The target was a RelE/ParE family toxin from a type II toxin-antitoxin system of Bacteroidota, and the binder was a nanobody.

Target sequence: MEKVVKKVIYSSKFFNDLQTIYLYGYEALGSTIADIFQEKILHLTYGLSYQSYLYPECRHLATKTQIYRNIILDDYLIIYRIKSTKIKVLRVLHGSRKIKTIKAVKKIKTK

Starting nanobody: QVQLQESGGGLVQPGGSLRLSCAASGTIVSLTTMGWYRQAPGKERELVASILPGGGEAYAESVEGRFTISRDNVKNTLYLQMNSLKPEDTAMYYCRDEDSRSWGQGTQVTVSS

A model of the two together, with the target as the first chain:
């Protein structure tokens, strides 16, 4: 159980990913299912403010302090980083994406 | 039935400040997840900030450090304090009750030199 409530910050790349996923779901399954899935992703990220250590380390982004973690939702990885007062939600990627793409998540600048 | 009414938008110079308000009925803002979204011309509606019942806050990176979400439980009202406004913040701003998926009508914010 976390002792400190942290602010959640969404990267611009995360919003681009989310839009891509929404459009795919809309074309394949319609707006109702696409809306529900997008809302489920956002709902899970809202909870990171007080349960960020609940989810496992992102195995392709291993660090000594295990600060890169992911929520697994169906075939997608919601990748985030833990800092002392902030959680940064970095990407939401299909789990079949190349390891190189997942490892590039470390290049997303944060302060 | 949830009803949300935004106010506080307007024309402001770059670097200025505005506080948006969202008066709610049919829901209790302290017991639901509430959010502010914005939509600029030609763009999709995007999440700006949200606040959970437990007080956890979330922000888009583009507004972090400049915008603050808050609520007044006595007035049942959600707020968005917007400081250091930029032309890029120009948009229609919407209040949303995330649990009921209800939207307000929006309030226009225009940042122009």
């Amino acid at each position: 159980m976390e002792k400190v409530v942290k602010k959640v910050i969404y990267s611009s790349k995360f919003f681009n990913d989310l839009q891509t996923i929404y459009l795919y779901g809309y074309e394949a399954l319609g707006s109702t299912i696409a809306d529900i899935f997008q809302e489920k992703i956002l709902h899970l990220t809202y909870g990171l403010s007080y349960q960020s250590y609940l989810y496992p380390e992102c195995r392709h982004l291993a660090t000594k302090t295990q600060i890169y973690r992911n929520i697994i939702l169906d075939d997608y990885l919601i990748i985030y980083r833990i800092k002392s007062t902030k959680i940064k939600v970095l990407r939401v990627l299909h789990g079949s994406r190349k390891i190189k793409t997942i490892k590039a998540v470390k290049k997303i600048k944060t302060k | 039935q949830v009803q949300l009414q935004e106010s506080g938008g307007g024309l402001v110079q770059p670097g200025g400040s505005l506080r948006l308000s969202c008066a709610a009925s049919g829901t209790i803002v302290s017991l639901t997840t509430m959010g502010w979204y914005r939509q600029a011309p030609g763009k999709e509606r995007e999440l700006v900030a949200s606040i959970l019942p437990g007080g956890g806050e979330a922000y888009a990176e583009s507004v972090e450090g400049r915008f603050t979400i808050s609520r007044d439980n006595v007035k049942n009202t959600l707020y968005l304090q917007m400081n250091s406004l930029k032309p890029e913040d120009t948009a229609m701003y919407y209040c949303r009750d995330e649990d009921s998926r209800s939207w307000g009508q929006g309030t226009q914010v225009t940042v122009s030199s």

The site combined a strand near the toxin's N-terminus with neighbouring helices. Residues are numbered sequentially along each chain, not by an antibody scheme. All structures and outcomes here were predicted by computer, and real binding may differ.

Each step edited the nanobody's best version so far, called the parent sequence. The starting nanobody had no reliably predicted position on the toxin, so its contacts were unknown.

## Step 1: Position 59

Y59F removed the hydroxyl from a CDR2 tyrosine. With this edit, the binder was predicted to bind the target much as before. Its placement stayed uncertain, and the parent sequence was kept.

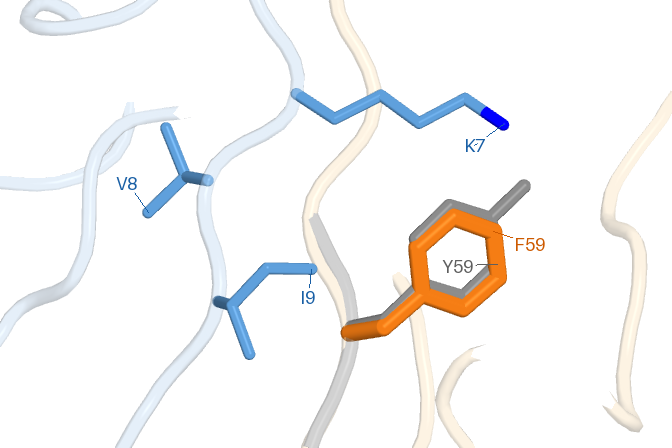
Y59F near target Lys7, Val8 and Ile9, with the old side chain gray, the new one orange and target residues blue. In every panel, a dashed line is a polar contact in that particular model; the text goes by what most predictions agree on, which may be fewer bonds.

## Step 2: Positions 33, 52 and 56

T33R in CDR1 and L52Y and G56T in CDR2 enlarged three residues with no known partners. Together they weakened predicted binding and were discarded. No dependable complex emerged to explain why.

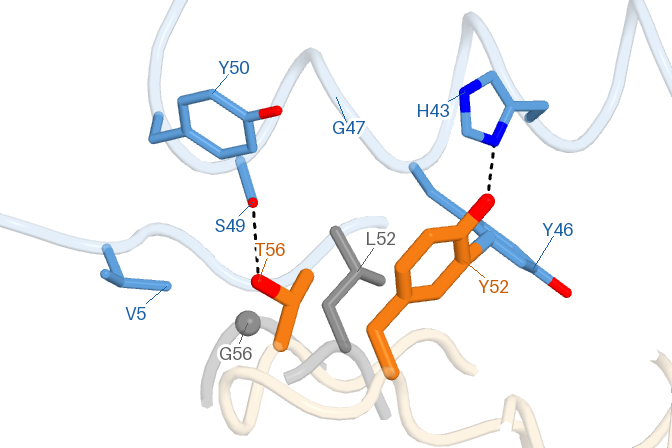
L52Y and G56T near target His43, Tyr46 and Tyr50.

## Step 3: Positions 57, 59 and 101

E57I and Y59G removed a charge and a ring from CDR2, while R101E reversed a charge in CDR3. The computed result was weaker binding. The binder still lacked a settled position, and the edits were dropped.

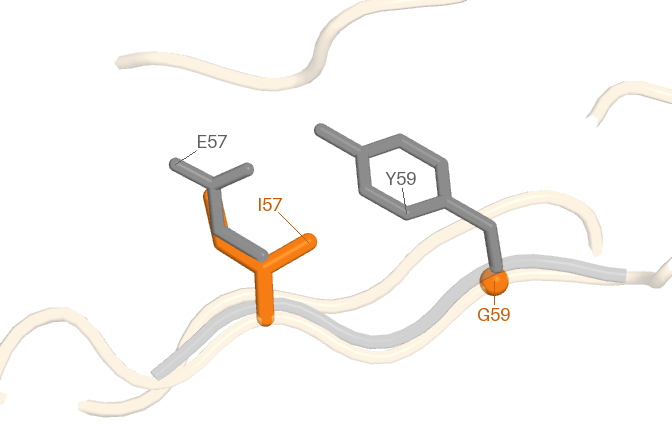
Y59G and E57I, with the old binder laid onto the new pose and no target residue close enough to draw.

## Step 4: Position 56

G56R replaced a flexible CDR2 glycine with a long, positive side chain. The binder was now expected to bind less avidly. No trustworthy contacts offered a reason, and glycine stayed.

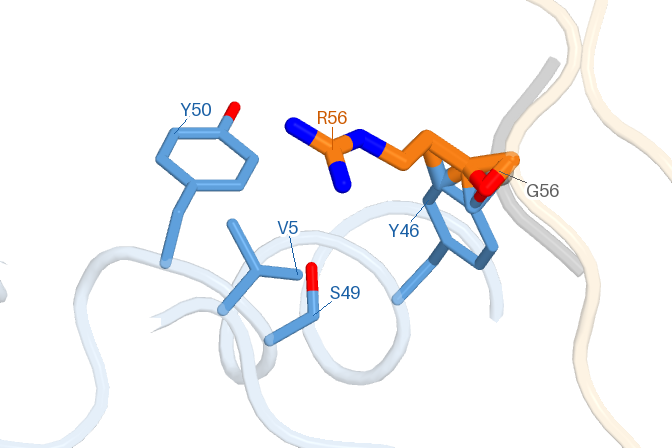
G56R near target Val5, Tyr46 and Tyr50, with the old binder laid onto the new pose.

## Step 5: Position 50

S50L exchanged a small polar CDR2 residue, without known contacts, for a hydrophobic one. It improved predicted binding and entered the parent sequence. The complex now had a defined arrangement, with binder Leu50 against target Tyr46. Leucine probably covered that aromatic ring in a way serine could not.

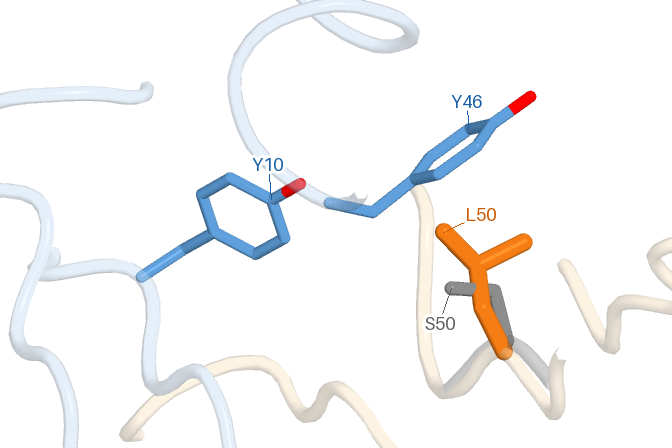
S50L near target Tyr10 and Tyr46.

## Step 6: Positions 54, 56 and 98

G54F, G56K and E98N came together. Binder Gly54 had grazed target Tyr50, Gly56 had hydrogen-bonded to it through the backbone, and CDR3 Glu98 had brushed target Tyr46. Much weaker binding was computed, and the set was rejected. The defined arrangement vanished, perhaps because two large side chains crowded the glycine-rich turn.

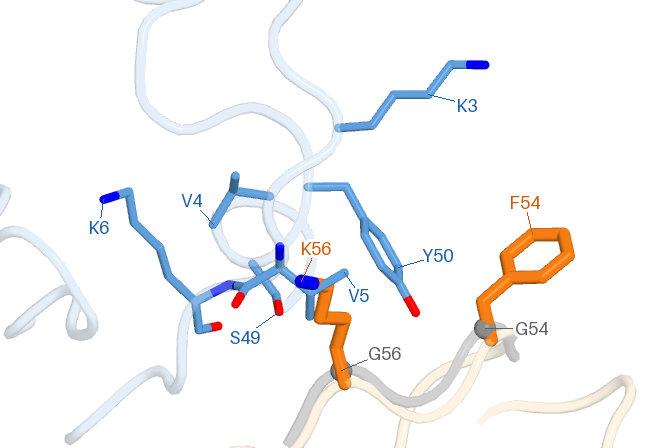
G56K and G54F near target Val5, Lys6 and Tyr50, with the variant laid onto the earlier pose.

## Step 7: Positions 55, 56 and 96

G55K and G56F replaced two glycines whose backbones bonded to target Tyr50, and R96M removed a CDR3 salt bridge partner of target Glu39. This binder was predicted to bind far less avidly and was set aside. It could no longer be placed reliably. Either a distorted turn or the missing charge could have been responsible.

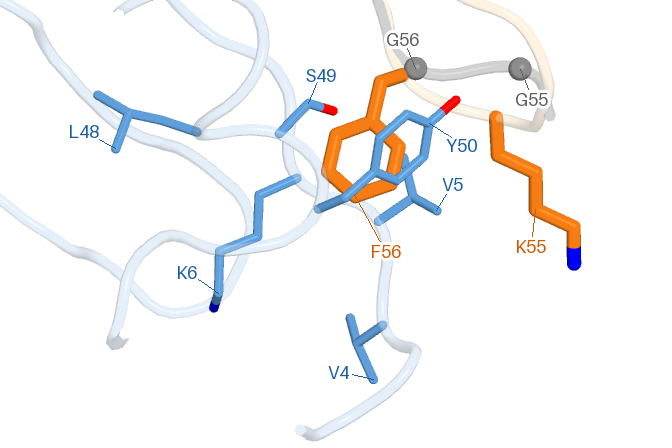
G56F and G55K near target Val5, Ser49 and Tyr50, with the variant laid onto the earlier pose.

## Step 8: Positions 33, 52 and 101

T33I, L52V and R101K looked chemically modest. Binder Thr33 had rested on target Tyr46, Leu52 on Tyr46 and Tyr50, and Arg101 had paired with Glu39. The edits greatly weakened predicted binding and were not kept. The placement became uncertain again. Valine may have been too short to span both tyrosines, although no edit was isolated.

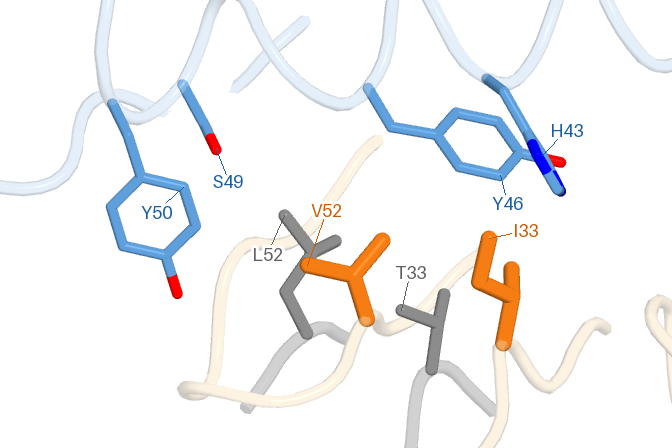
L52V and T33I near target His43, Tyr46 and Tyr50.

## Step 9: Positions 31, 54 and 59

L31K changed a CDR1 residue with no steady contact, and G54R one that grazed target Tyr50. Y59F altered a residue that lay on target Ile9 and made backbone hydrogen bonds with Val8 and Tyr10. Much tighter binding was computed, and all three joined the parent sequence.

Binder Lys31 still had no steady partner. Arg54 packed on target Tyr50 and bonded to it through its backbone, while Gly55 lost its own bond. Phe59 kept its predecessor's contacts and added target Lys7. Fuller packing at both places plausibly helped, but this step could not divide the credit.

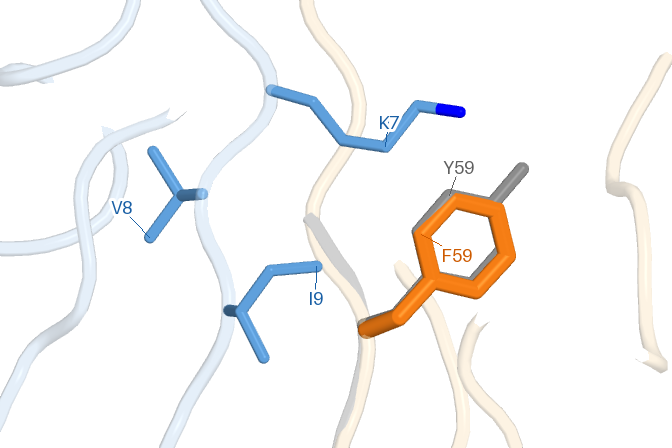
Y59F near target Lys7, Val8 and Ile9.

## Step 10: Position 50

L50S restored serine where leucine had touched target Tyr46. The binder was expected to bind far less avidly, so leucine stayed. The complex lost its defined arrangement, suggesting that even the improved design depended on hydrophobic contact here.

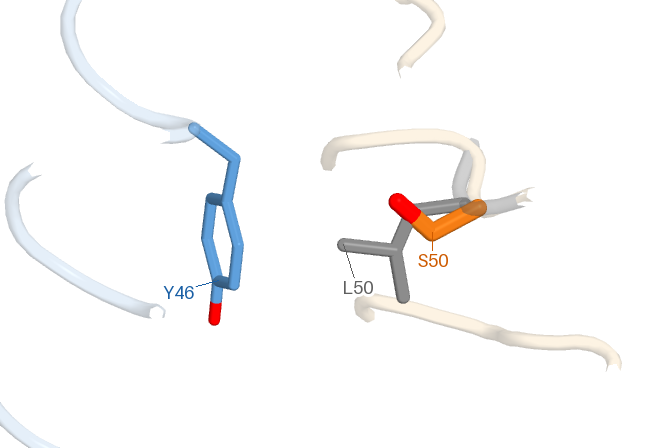
L50S near target Tyr46, with the variant laid onto the earlier pose.

## Step 11: Positions 52, 57 and 59

L52F enlarged the residue spanning target Tyr46 and Tyr50. E57L and F59L changed two residues bonded to the target strand's backbone, the latter also packed on Lys7 and Ile9. The trio sharply weakened predicted binding and was discarded. The strand contacts survived and binder Glu61 gained target Ile9, but Phe52 reached only Tyr46. Losing Tyr50 was a plausible cause.

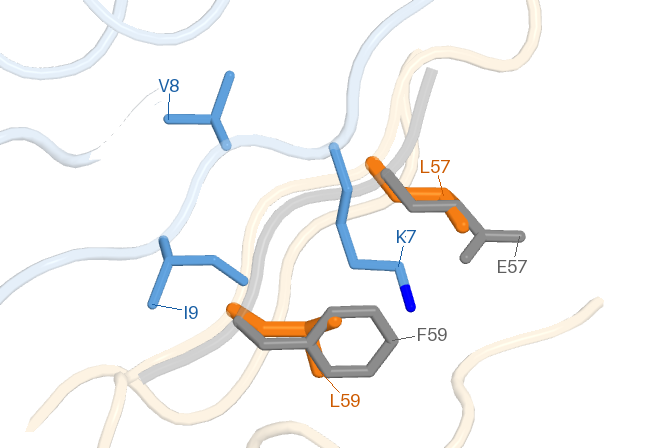
F59L and E57L near target Lys7, Val8 and Ile9.

## Step 12: Position 59

F59Y returned a hydroxyl to the ring lying on target Lys7 and Ile9. Computed binding was weaker, and phenylalanine was retained. Tyrosine made the same contacts, though binder Arg54 lost its bond to target Tyr50. The hydroxyl may have shifted the loop, a cost perhaps hidden in step 1 because that binder had no settled position.

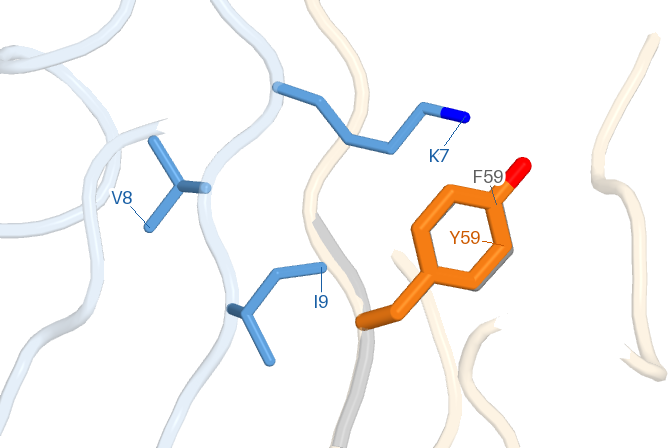
F59Y near target Lys7, Val8 and Ile9.

## Step 13: Positions 50, 52 and 96

L50I and L52M reshaped the side chains on target Tyr46 and, for position 52, Tyr50. R96K exchanged the positive residue facing target Glu39. With these edits the binder was predicted to bind more avidly, and they entered the parent sequence. All three kept the same partners, so the contacts did not explain the gain. Flexible methionine may have fitted the two rings more closely.

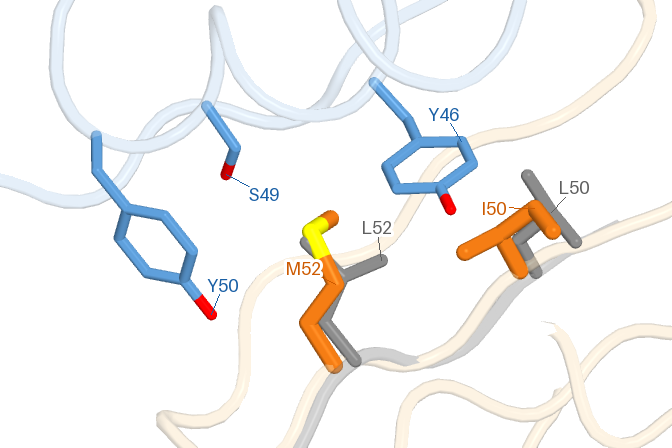
L52M and L50I near target Tyr46, Ser49 and Tyr50.

## Step 14: Positions 52, 59 and 96

M52L, F59Y and K96R restored earlier residues at the contacts with the target's tyrosine pair, strand and Glu39, respectively. They weakened predicted binding and were dropped. The partners were again unchanged. Step 12 suggested that the added hydroxyl accounted for at least part of the loss.

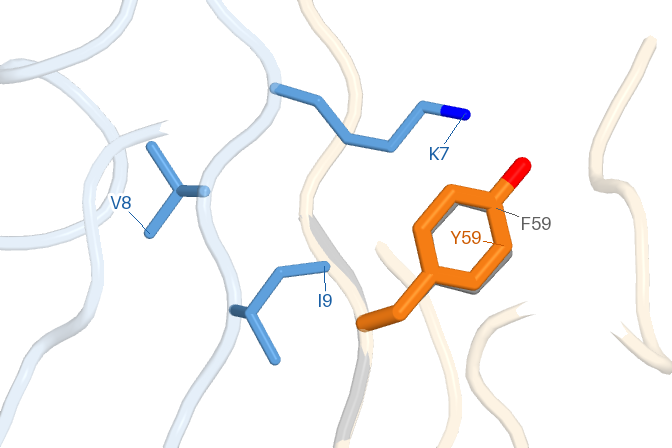
F59Y near target Lys7, Val8 and Ile9.

## Step 15: Positions 50, 52 and 96

I50V shortened a side chain on target Tyr46, M52Q made the residue across both tyrosines polar, and K96L removed the charge facing Glu39. Weaker binding was computed, and the parent sequence stood.

Binder Val50 and Gln52 kept their packing, and Gln52 bonded to the backbone of target Tyr46. Binder Glu98 also gained Tyr46, and Ala58 gained Tyr10. However, Leu96 had no steady partner, Glu44 left target Gln19, and Phe59 left Lys7. The new contacts apparently did not make up for these losses.

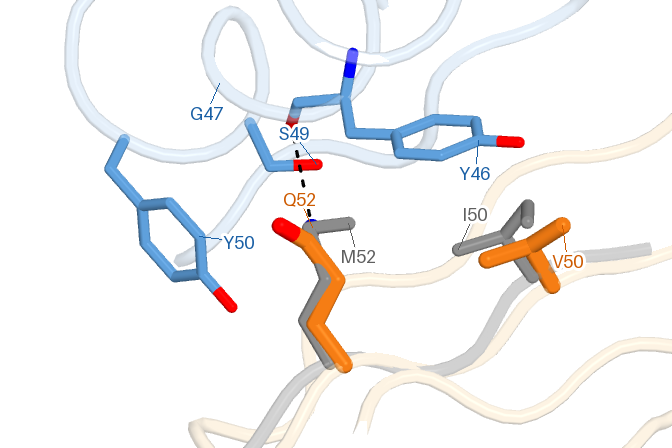
M52Q and I50V near target Tyr46, Ser49 and Tyr50.

## Step 16: Position 52

M52F put a rigid ring where methionine had spanned target Tyr46 and Tyr50. The binder was predicted to bind far less avidly, and the edit was rejected. Phe52 touched only Tyr46, binder Gly56 lost its bond to Tyr50, and Lys96 lost target Glu39. The ring probably pushed the binder out of register.

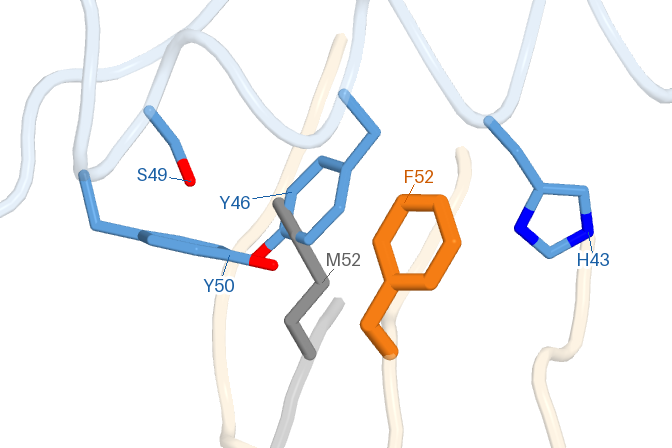
M52F near target His43, Tyr46 and Tyr50.

## Step 17: Position 52

M52W placed a still larger ring at the same two-tyrosine contact. It greatly weakened predicted binding, so methionine stayed. Trp52 also missed target Tyr50, and new contacts from binder Ala58 to target Tyr10 and from Glu61 to Ser12 did not compensate. The space seemed to suit a slimmer, flexible chain.

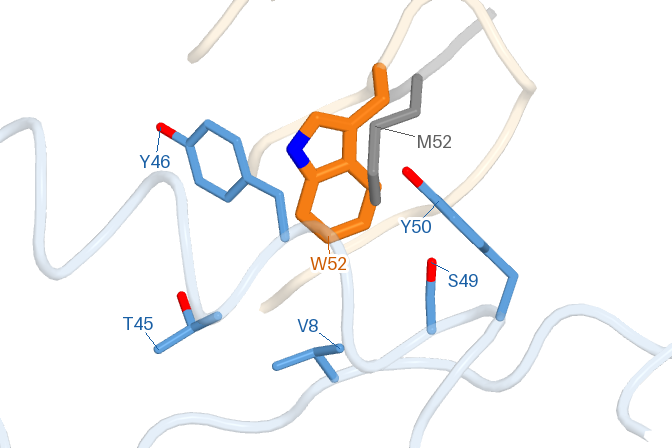
M52W near target Thr45, Tyr46 and Tyr50.

## Step 18: Positions 52, 56 and 57

M52W was combined with G56A and E57R, at residues whose backbones bonded to target Tyr50 and Val8, respectively. Computed binding was much weaker, and the set was discarded. Trp52 again reached only Tyr46, Arg57 kept its bond, and Ala56 packed on both tyrosines instead of hydrogen-bonding. Binder Ala58 gained target Tyr10, but Thr33 and Ile50 left Tyr46, and Lys96 left Glu39. Tryptophan alone could have explained the outcome.

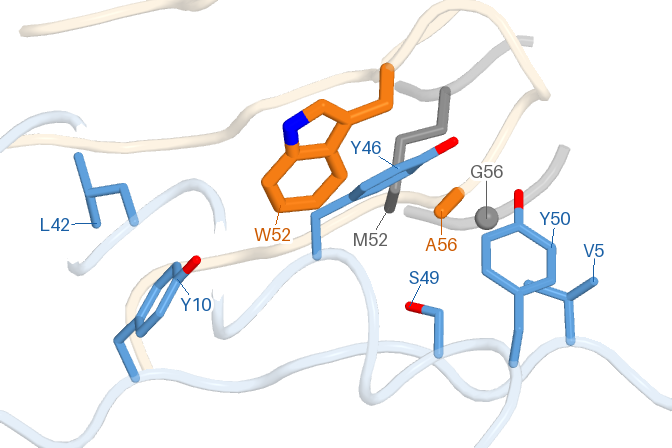
G56A and M52W near target Leu42, Tyr46 and Tyr50.

## Step 19: Positions 33, 56 and 59

T33Y enlarged a residue on target Tyr46, G56S replaced the glycine bonded to Tyr50, and F59A removed the ring on Lys7 and Ile9. The binder was expected to bind far less avidly, and the edits were dropped.

Binder Tyr33 turned to target His43, Ser56 only skimmed Val5 and Ser49, and Ala59 kept just its backbone pairing with Tyr10. Although Ala58 gained target Tyr10, Met52 lost Tyr50 and Lys96 lost Glu39. The damage was probably shared across the interface.

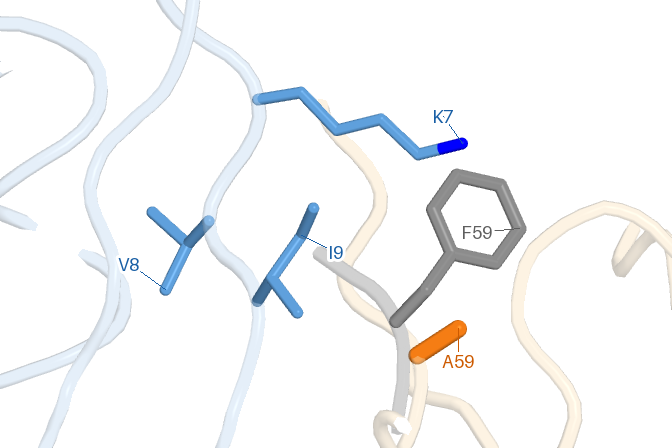
F59A near target Lys7, Val8 and Ile9.

## What the predictions favor

The best design came from step 13 and carried L31K, S50I, L52M, G54R, Y59F and R96K. It had a confidently modelled interface and far stronger predicted binding than the starting nanobody.

Final sequence: QVQLQESGGGLVQPGGSLRLSCAASGTIVSKTTMGWYRQAPGKERELVAIIMPRGGEAFAESVEGRFTISRDNVKNTLYLQMNSLKPEDTAMYYCKDEDSRSWGQGTQVTVSS

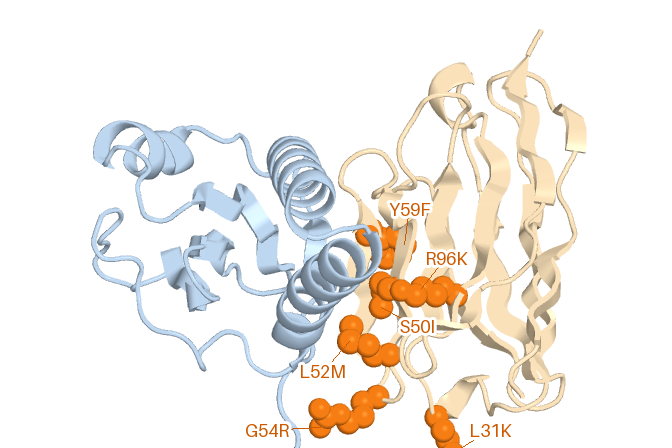
The final complex, with the target pale blue, the binder pale orange and side chains that differ from the start as orange spheres.

The predictions favored covering target Tyr46 and Tyr50 with a branched hydrophobic residue at binder position 50 and a flexible one at 52, flanked by Thr33, Arg54 and the backbone of Gly56. Along the target strand, binder residues 57, 59 and 61 paired backbone to backbone with Val8 and Tyr10, and phenylalanine was preferred at 59, over Lys7 and Ile9. Framework Leu47 and Ala60 covered target Phe15. Positive residues at 96 and 101 met target Glu39, while binder Glu61 and Glu64 met target Lys88 and Lys86.

The predictions argued against serine at binder position 50, aromatic rings at 52 and tyrosine at 59. Replacing Gly56 or removing the positive charge at 96 also accompanied weaker predicted binding, although that evidence came mostly from combined edits.